# Side-chain replacements in a minibinder against PpsA

The target is phthiocerol/phenolphthiocerol synthesis polyketide synthase type I PpsA, from Planctomycetia.

Target sequence: MTAEPSGPSGDAPKSAEEIQDWIIDYLAKELDTSPNSIDPSATFDSFALDSATAIGMTGDMENWLGKRIDPTIVYDYPTIEEFSSYLAGEK

Starting minibinder: SRARKRRLLAAVEKMLRELEVALAENQRALAAATSGEERRALADVIDSIKRVYGALVDYYRQVEAELQ

In silico complex, binder last:
Amino acid sequence: MTAEPSGPSGDAPKSAEEIQDWIIDYLAKELDTSPNSIDPSATFDSFALDSATAIGMTGDMENWLGKRIDPTIVYDYPTIEEFSSYLAGEK
Amino acid sequence: SRARKRRLLAAVEKMLRELEVALAENQRALAAATSGEERRALADVIDSIKRVYGALVDYYRQVEAELQ
């Protein structure tokens, strides 16, 4: 009853689309821009985030997902879309 | 592919160097910080940098070994 976490359903894992939207909203806030300006096919390195910001974002994402994220997966799945699909278990 | 693995090694090495800089910067900030909230946030970032750094060193070694 009180164990319902964030999100629309506490029973379902996050979908690729939910993860993609979370990342886009995070980057939009970080870059002080509209979510509509962030292309899901863009690579993470195209946003020129410094390392501390990238680590902070990953930590926030881990807290939201409730699991650790392997920091090496971005080298195999470098776009927001690919990364999100991987984390949703679609890769 | 050997070429892809070499590019991965270069990318990981670049990130490792950036993390070394970030670690040093955050350690200096922690030493200067007086707010408990700021100190806790900096400690968390430092811990995360160390964790990611270790994971990337292990990954680098793994990819490097695959090129042997």

All structures and outcomes here are computed predictions, and none has been tested by experiment.

## Step 1: L19→F + Y59→Q

This variant may well bind less tightly than its parent, the best design so far, according to the prediction. In the parent, binder L19 on helix 1 rests against target I55, and binder Y59 on helix 2 against target T72. The variant has no reliable modelled placement, so its contacts cannot explain the loss. The starting design remains the parent.

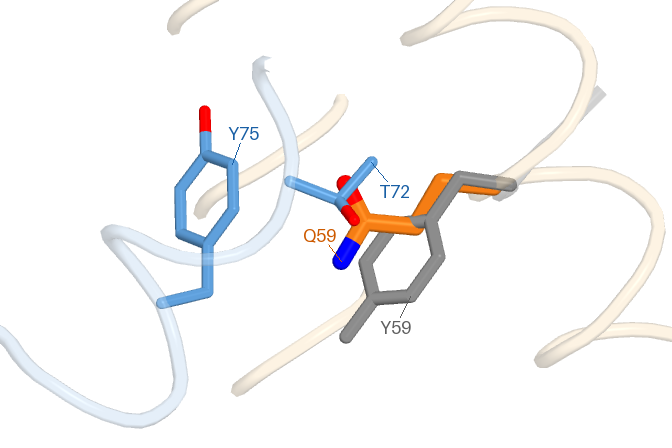
Y59→Q near target T72 and Y75, with the variant laid onto the parent's pose, the old side chain gray, the new one orange and target residues blue. Only one of the repeated predictions is pictured each time, with dashes for its possible hydrogen bonds; some don't hold up in repeat predictions, and the text doesn't count them.

## Step 2: E13→A + Y59→K

Of the two designs, the parent is the better predicted binder, and it stays. Binder E13 has no stable target contact to lose, whereas lysine at 59 removes a ring that lies against target T72. This variant also cannot be placed with confidence, which leaves the cause open.

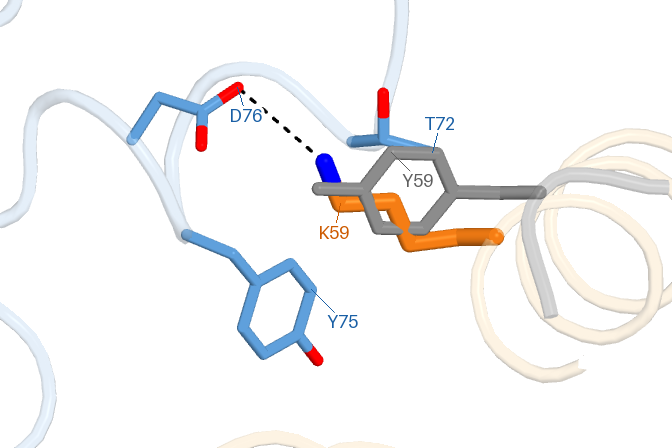
Y59→K beside target T72, Y75 and D76.

## Step 3: R4→H + L56→H

This pair greatly strengthens predicted binding. On binder helix 2, L56 only grazes target P71, T72 and Y75, while H56 packs against all three and hydrogen-bonds to Y75. A flat ring with polar nitrogens plausibly suits this partly polar patch. Binder Y59 also gains a hydrogen bond to target D76.

On helix 1, H4 gives up the arginine's salt bridge to target D76, and elsewhere binder L19 and I49 lose their packing against target I55. H56 is the likelier source of the gain, although it is not tested alone. Both replacements are carried forward.

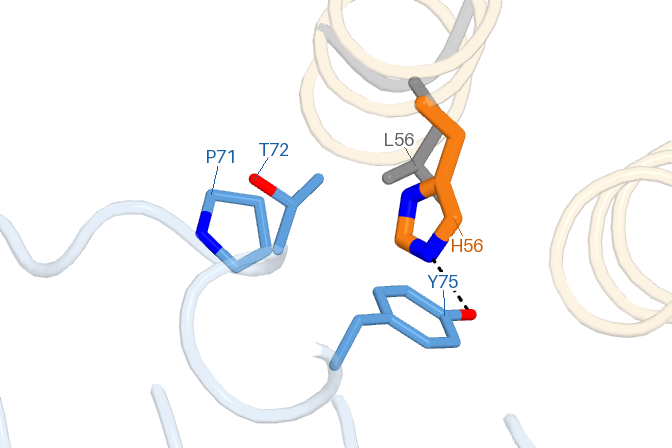
L56→H among target P71, T72 and Y75.

## Step 4: S48→L

Taken alone, S48→L is predicted to give tighter binding than the parent. The small, polar serine on helix 2 hardly reaches target I55. Leucine packs against it, and binder L19 and I49 regain their contacts with the same residue. The added hydrophobic bulk probably helps close a cluster around the target's isoleucine. This variant becomes the parent.

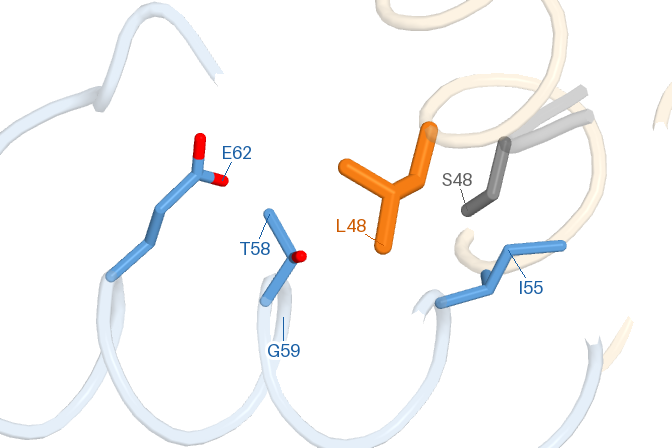
S48→L with target I55, T58, G59 and E62.

## Step 5: V52→R + Y59→K

Between parent and variant, the parent is by far the better predicted binder, and it is kept. Binder V52 on helix 2 sits against target P71, and arginine retains that contact while adding a hydrogen bond to target T58. Binder K59 still meets target T72 and trades a hydrogen bond to D76 for a salt bridge, but loses the tyrosine's packing on Y75 and D76. The new polar contacts may not repay the cost of fitting a long, charged residue into valine's place.

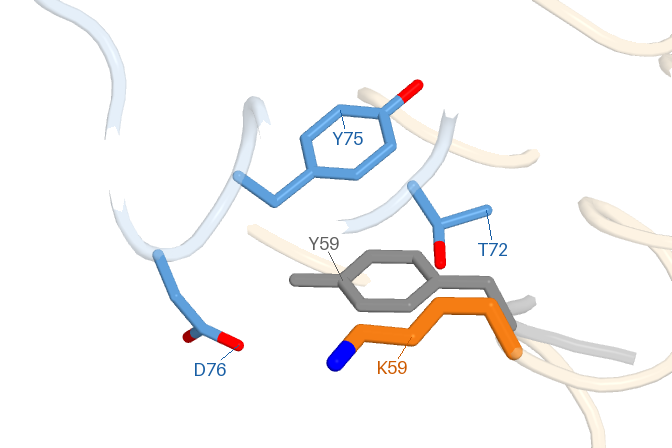
Y59→K with target T72, Y75 and D76.

## Step 6: R51→M + Y59→E

Together these replacements sharply weaken predicted binding, and both are dropped. In the parent, binder R51 on helix 2 forms a salt bridge with target E62 and lies against target R68 despite their like charges. Methionine cannot form that bridge, and glutamate at 59 would bring a negative charge near target D76. Either could hurt, but the variant has no dependable pose in which to check.

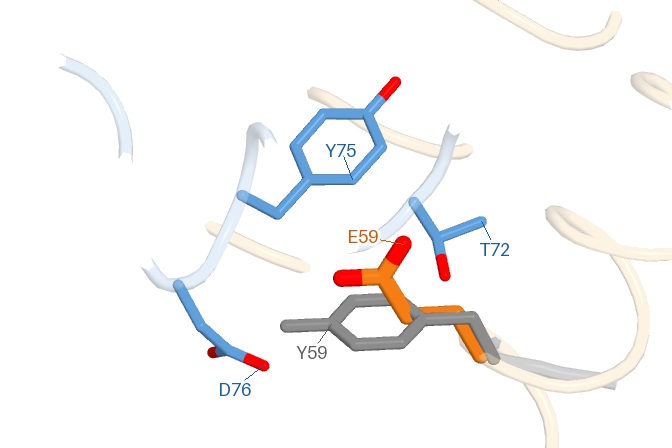
Y59→E, with the variant laid onto the parent's pose, near target T72, Y75 and D76.

## Step 7: H4→R + L8→I + M15→F + A22→L

This variant is expected to bind more tightly than the parent. All four replacements lie on binder helix 1. R4 restores the salt bridge to target D76 and hydrogen-bonds to the backbone of target Y75, while I8 packs against Y75 as leucine does.

Binder M15 only brushes target Y75, whereas F15 lies against target S51 and A54. Likewise, binder A22 scarcely reaches target I55, whereas L22 covers S51, A52 and I55. Elsewhere, binder V52 gains contact with target I55, and Y59 stops packing against target D76 but keeps its hydrogen bond. Wider hydrophobic coverage and the restored charge pair could both contribute, so no single replacement takes the credit. All four enter the new parent.

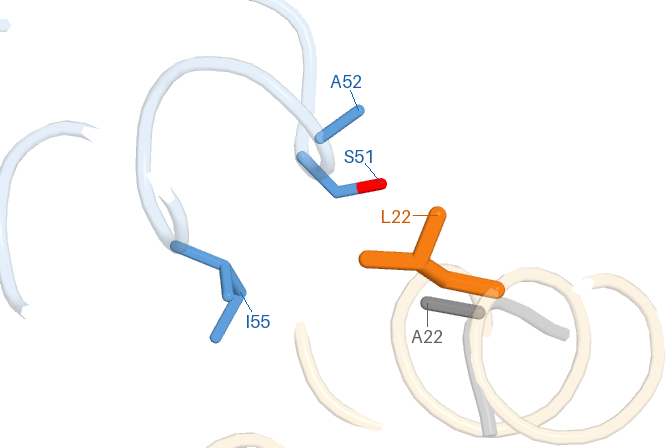
A22→L with target S51, A52 and I55.

## Step 8: R6→E + T34→R + V45→F + A55→E

Neither this variant nor the parent is clearly the better predicted binder. Binder positions 6, on helix 1, and 34, in the loop, make no lasting target contact in either design. On helix 2, F45 packs against target I55, which valine only skims, but binder L22 loses its hold on that residue. Binder E55 exchanges alanine's contact with target P71 for a like-charge approach to D70. Gains and losses may cancel, and the parent stays.

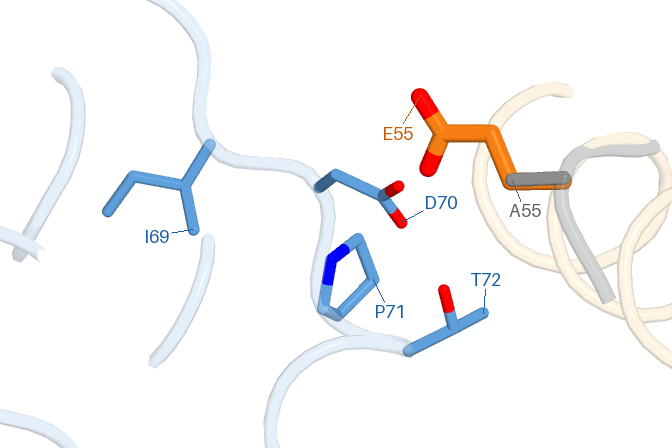
A55→E near target I69, D70, P71 and T72.

## Step 9: E18→D

E18→D leaves predicted binding essentially unchanged and is not adopted. On helix 1, both glutamate and the shorter aspartate merely graze target S51, so there is probably little interaction to gain or lose.

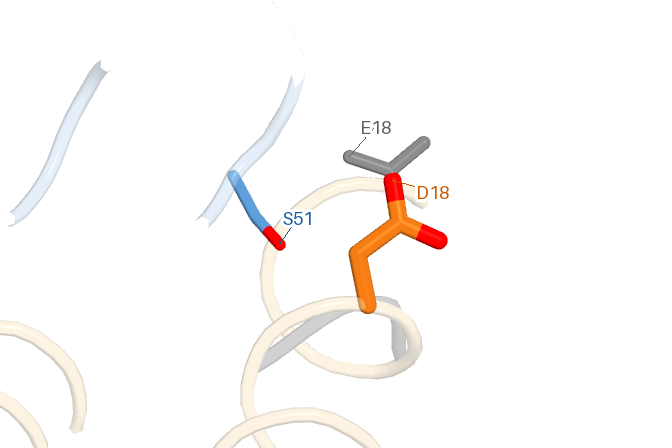
E18→D beside target S51.

## Step 10: F15→W + L48→G

This variant is predicted to bind far less tightly than the parent, which is retained. Binder W15 meets target S51 and A54 just as phenylalanine does. Glycine at 48, however, loses the contact with target I55, and binder L22 lets go of I55 too. Opening this cluster is a likely cause, consistent with step 4, and glycine also tends to destabilize helices. A cost from the larger tryptophan cannot be excluded.

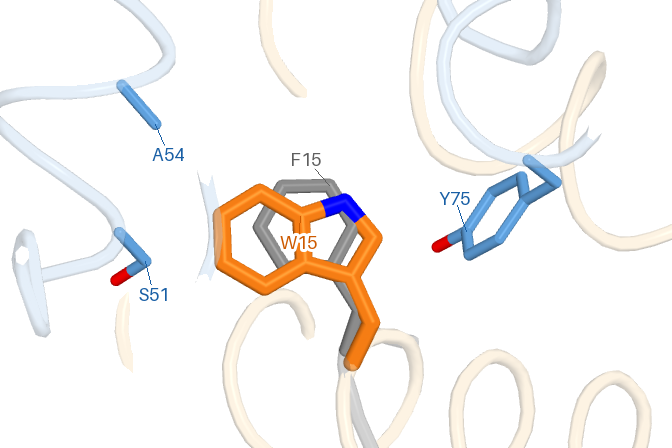
F15→W with target S51, A54 and Y75.

## Step 11: E18→Y + R51→F

Of the two, the parent is much the better modelled binder, and it stays. Binder Y18 turns a glancing contact with target S51 into packing and hydrogen-bonds to the backbone of A52. Nearby, binder L22 loses target S51 and A52, and binder F15 shifts from target A54 to I55.

Binder F51 lies against target R68, I69 and P71 but forfeits the salt bridge to E62. The missing bridge, the disturbed helix 1 contacts or both may outweigh what the new rings add.

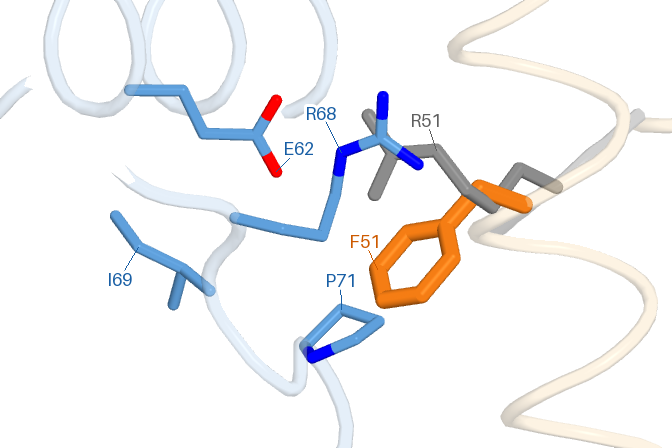
R51→F among target E62, R68, I69 and P71.

## Step 12: E18→S

E18→S makes no clear difference to computed binding, so the parent keeps glutamate. Serine touches target S51 just as lightly, which suggests that the negative charge at binder position 18 contributes little.

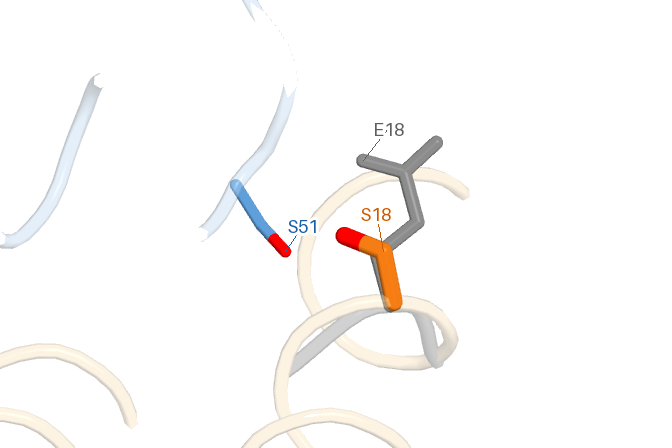
E18→S beside target S51.

## Step 13: S35→D + Y53→H + Y59→K + Q62→R

By prediction, this variant may well bind as tightly as the parent. Binder positions 35, in the loop, and 53, on helix 2, have no steady partner before or after, and R62 gains only a faint contact with target T72. Binder K59 keeps target T72, loses Y75 and replaces its hydrogen bond to D76 with a salt bridge. Binder A55 and H56 both stop packing against target P71.

Lysine at 59 is thus tolerated in this setting. That points toward V52→R as the larger problem in step 5, although the parents differ. Nothing is carried forward.

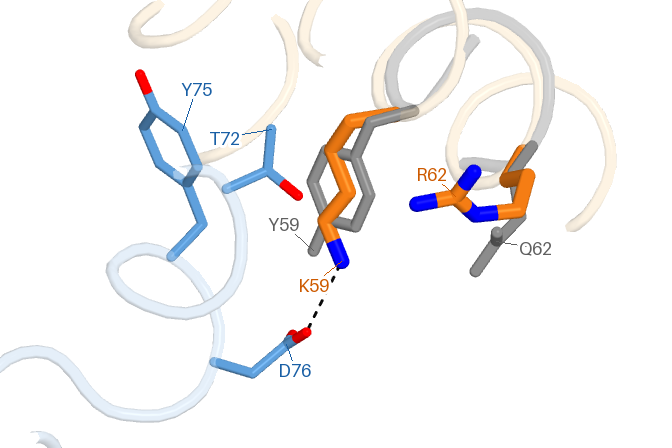
Y59→K + Q62→R with target T72, Y75 and D76.

## Step 14: I49→V

Neither the parent nor the I49→V variant stands out as the better predicted binder. Valine on helix 2 is one carbon smaller than isoleucine but still packs against target I55, which appears to be enough. The parent is unchanged.

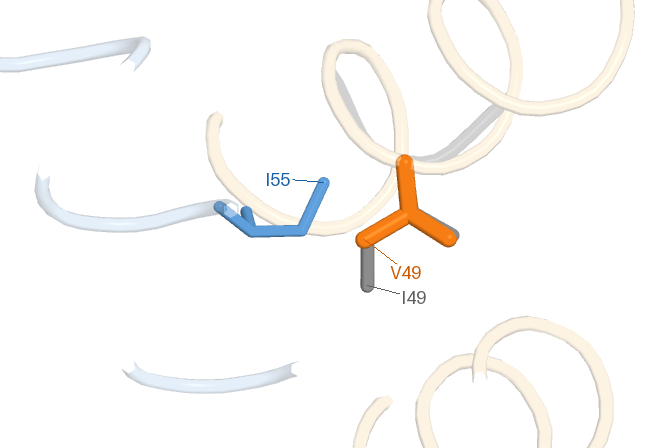
I49→V next to target I55.

## Step 15: S35→D + D47→E + A55→F + Y59→K

These replacements leave predicted binding about where it is, and none is kept. Binder positions 35 and 47 remain without stable target contacts. Binder F55 extends alanine's contact with target P71 to D70, while H56 loses P71. Binder K59 preserves the packing against target T72 and Y75 and forms a salt bridge with D76, so it may stand in for much of what tyrosine does.

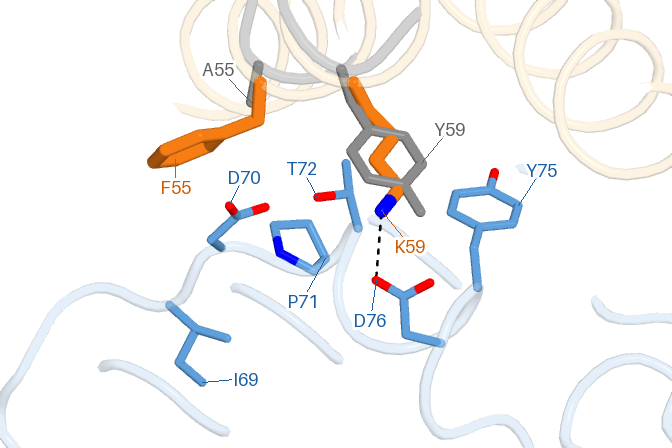
Y59→K + A55→F with target I69, D70, P71, T72, Y75 and D76.

## Step 16: Y59→L

Taken alone, Y59→L is expected to give binding about as tight as the parent's. Leucine keeps the packing against target T72 and Y75 but cannot hydrogen-bond to D76. Neither that bond nor an aromatic ring therefore seems essential here. The parent retains tyrosine.

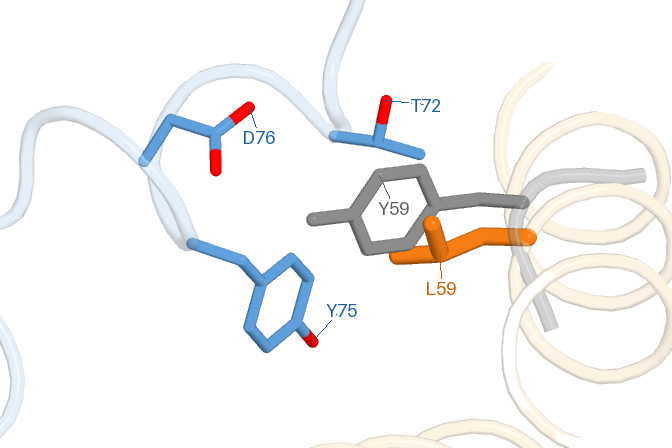
Y59→L near target T72, Y75 and D76.

## Step 17: E18→R + L48→F

Of the two designs, the parent is the better predicted binder, and it stays. Binder R18 brushes target L49 as well as S51, remaining peripheral. Binder F48 reaches beyond target I55 to T58, G59 and E62, but binder I49 loses its contact with I55. The ring may crowd a cluster that leucine fits, though the charge reversal at 18 could also matter.

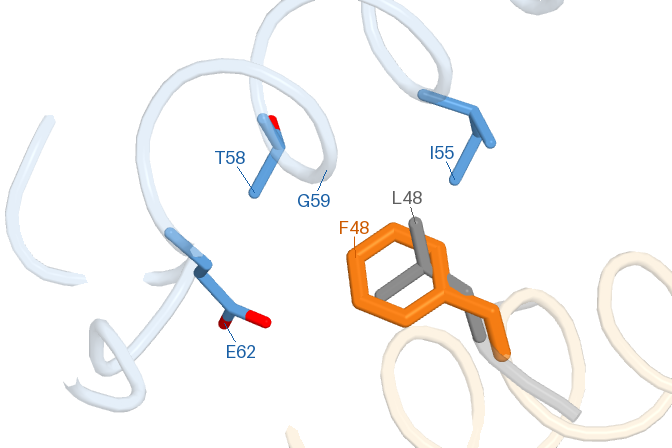
L48→F with target I55, T58, G59 and E62.

## The resulting design

The best design overall is the variant from step 7, which is predicted to bind far more tightly than the start. It carries L8→I + M15→F + A22→L + S48→L + L56→H, with position 4 back at its original arginine.

Final sequence: SRARKRRILAAVEKFLRELEVLLAENQRALAAATSGEERRALADVIDLIKRVYGAHVDYYRQVEAELQ

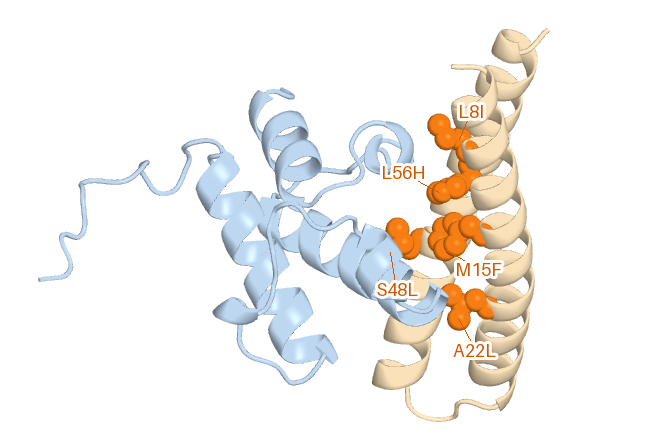
The whole final complex, with the target pale blue, the binder pale orange and the side chains that differ from the start as orange spheres.

## What this target wants from a binder

The predictions favor a hydrophobic cluster around target I55, formed by binder L19, L22, L48, I49 and V52, with F15 alongside on target S51 and A54. Leucine at 48 has the most direct support, and valine serves about as well as isoleucine at 49.

Around target P71, T72, Y75 and D76, they favor packing combined with polar contacts. Binder H56 supplies both, I8 and V12 lie against target Y75, and A55 rests on target P71. Position 59 accepts tyrosine or leucine, and lysine in some combinations. Binder arginines 4 and 51 pair with target D76 and E62, respectively, while position 18 tolerates aspartate or serine.

The predictions disfavor variants with glycine or phenylalanine at binder position 48, arginine at 52, a hydrophobic residue in place of R51, phenylalanine at 19, or glutamate or glutamine at 59. Each of these appears only alongside another replacement, so the individual blame is uncertain. Extra contacts are no guarantee of tighter predicted binding, especially when a larger side chain costs its neighbors their own.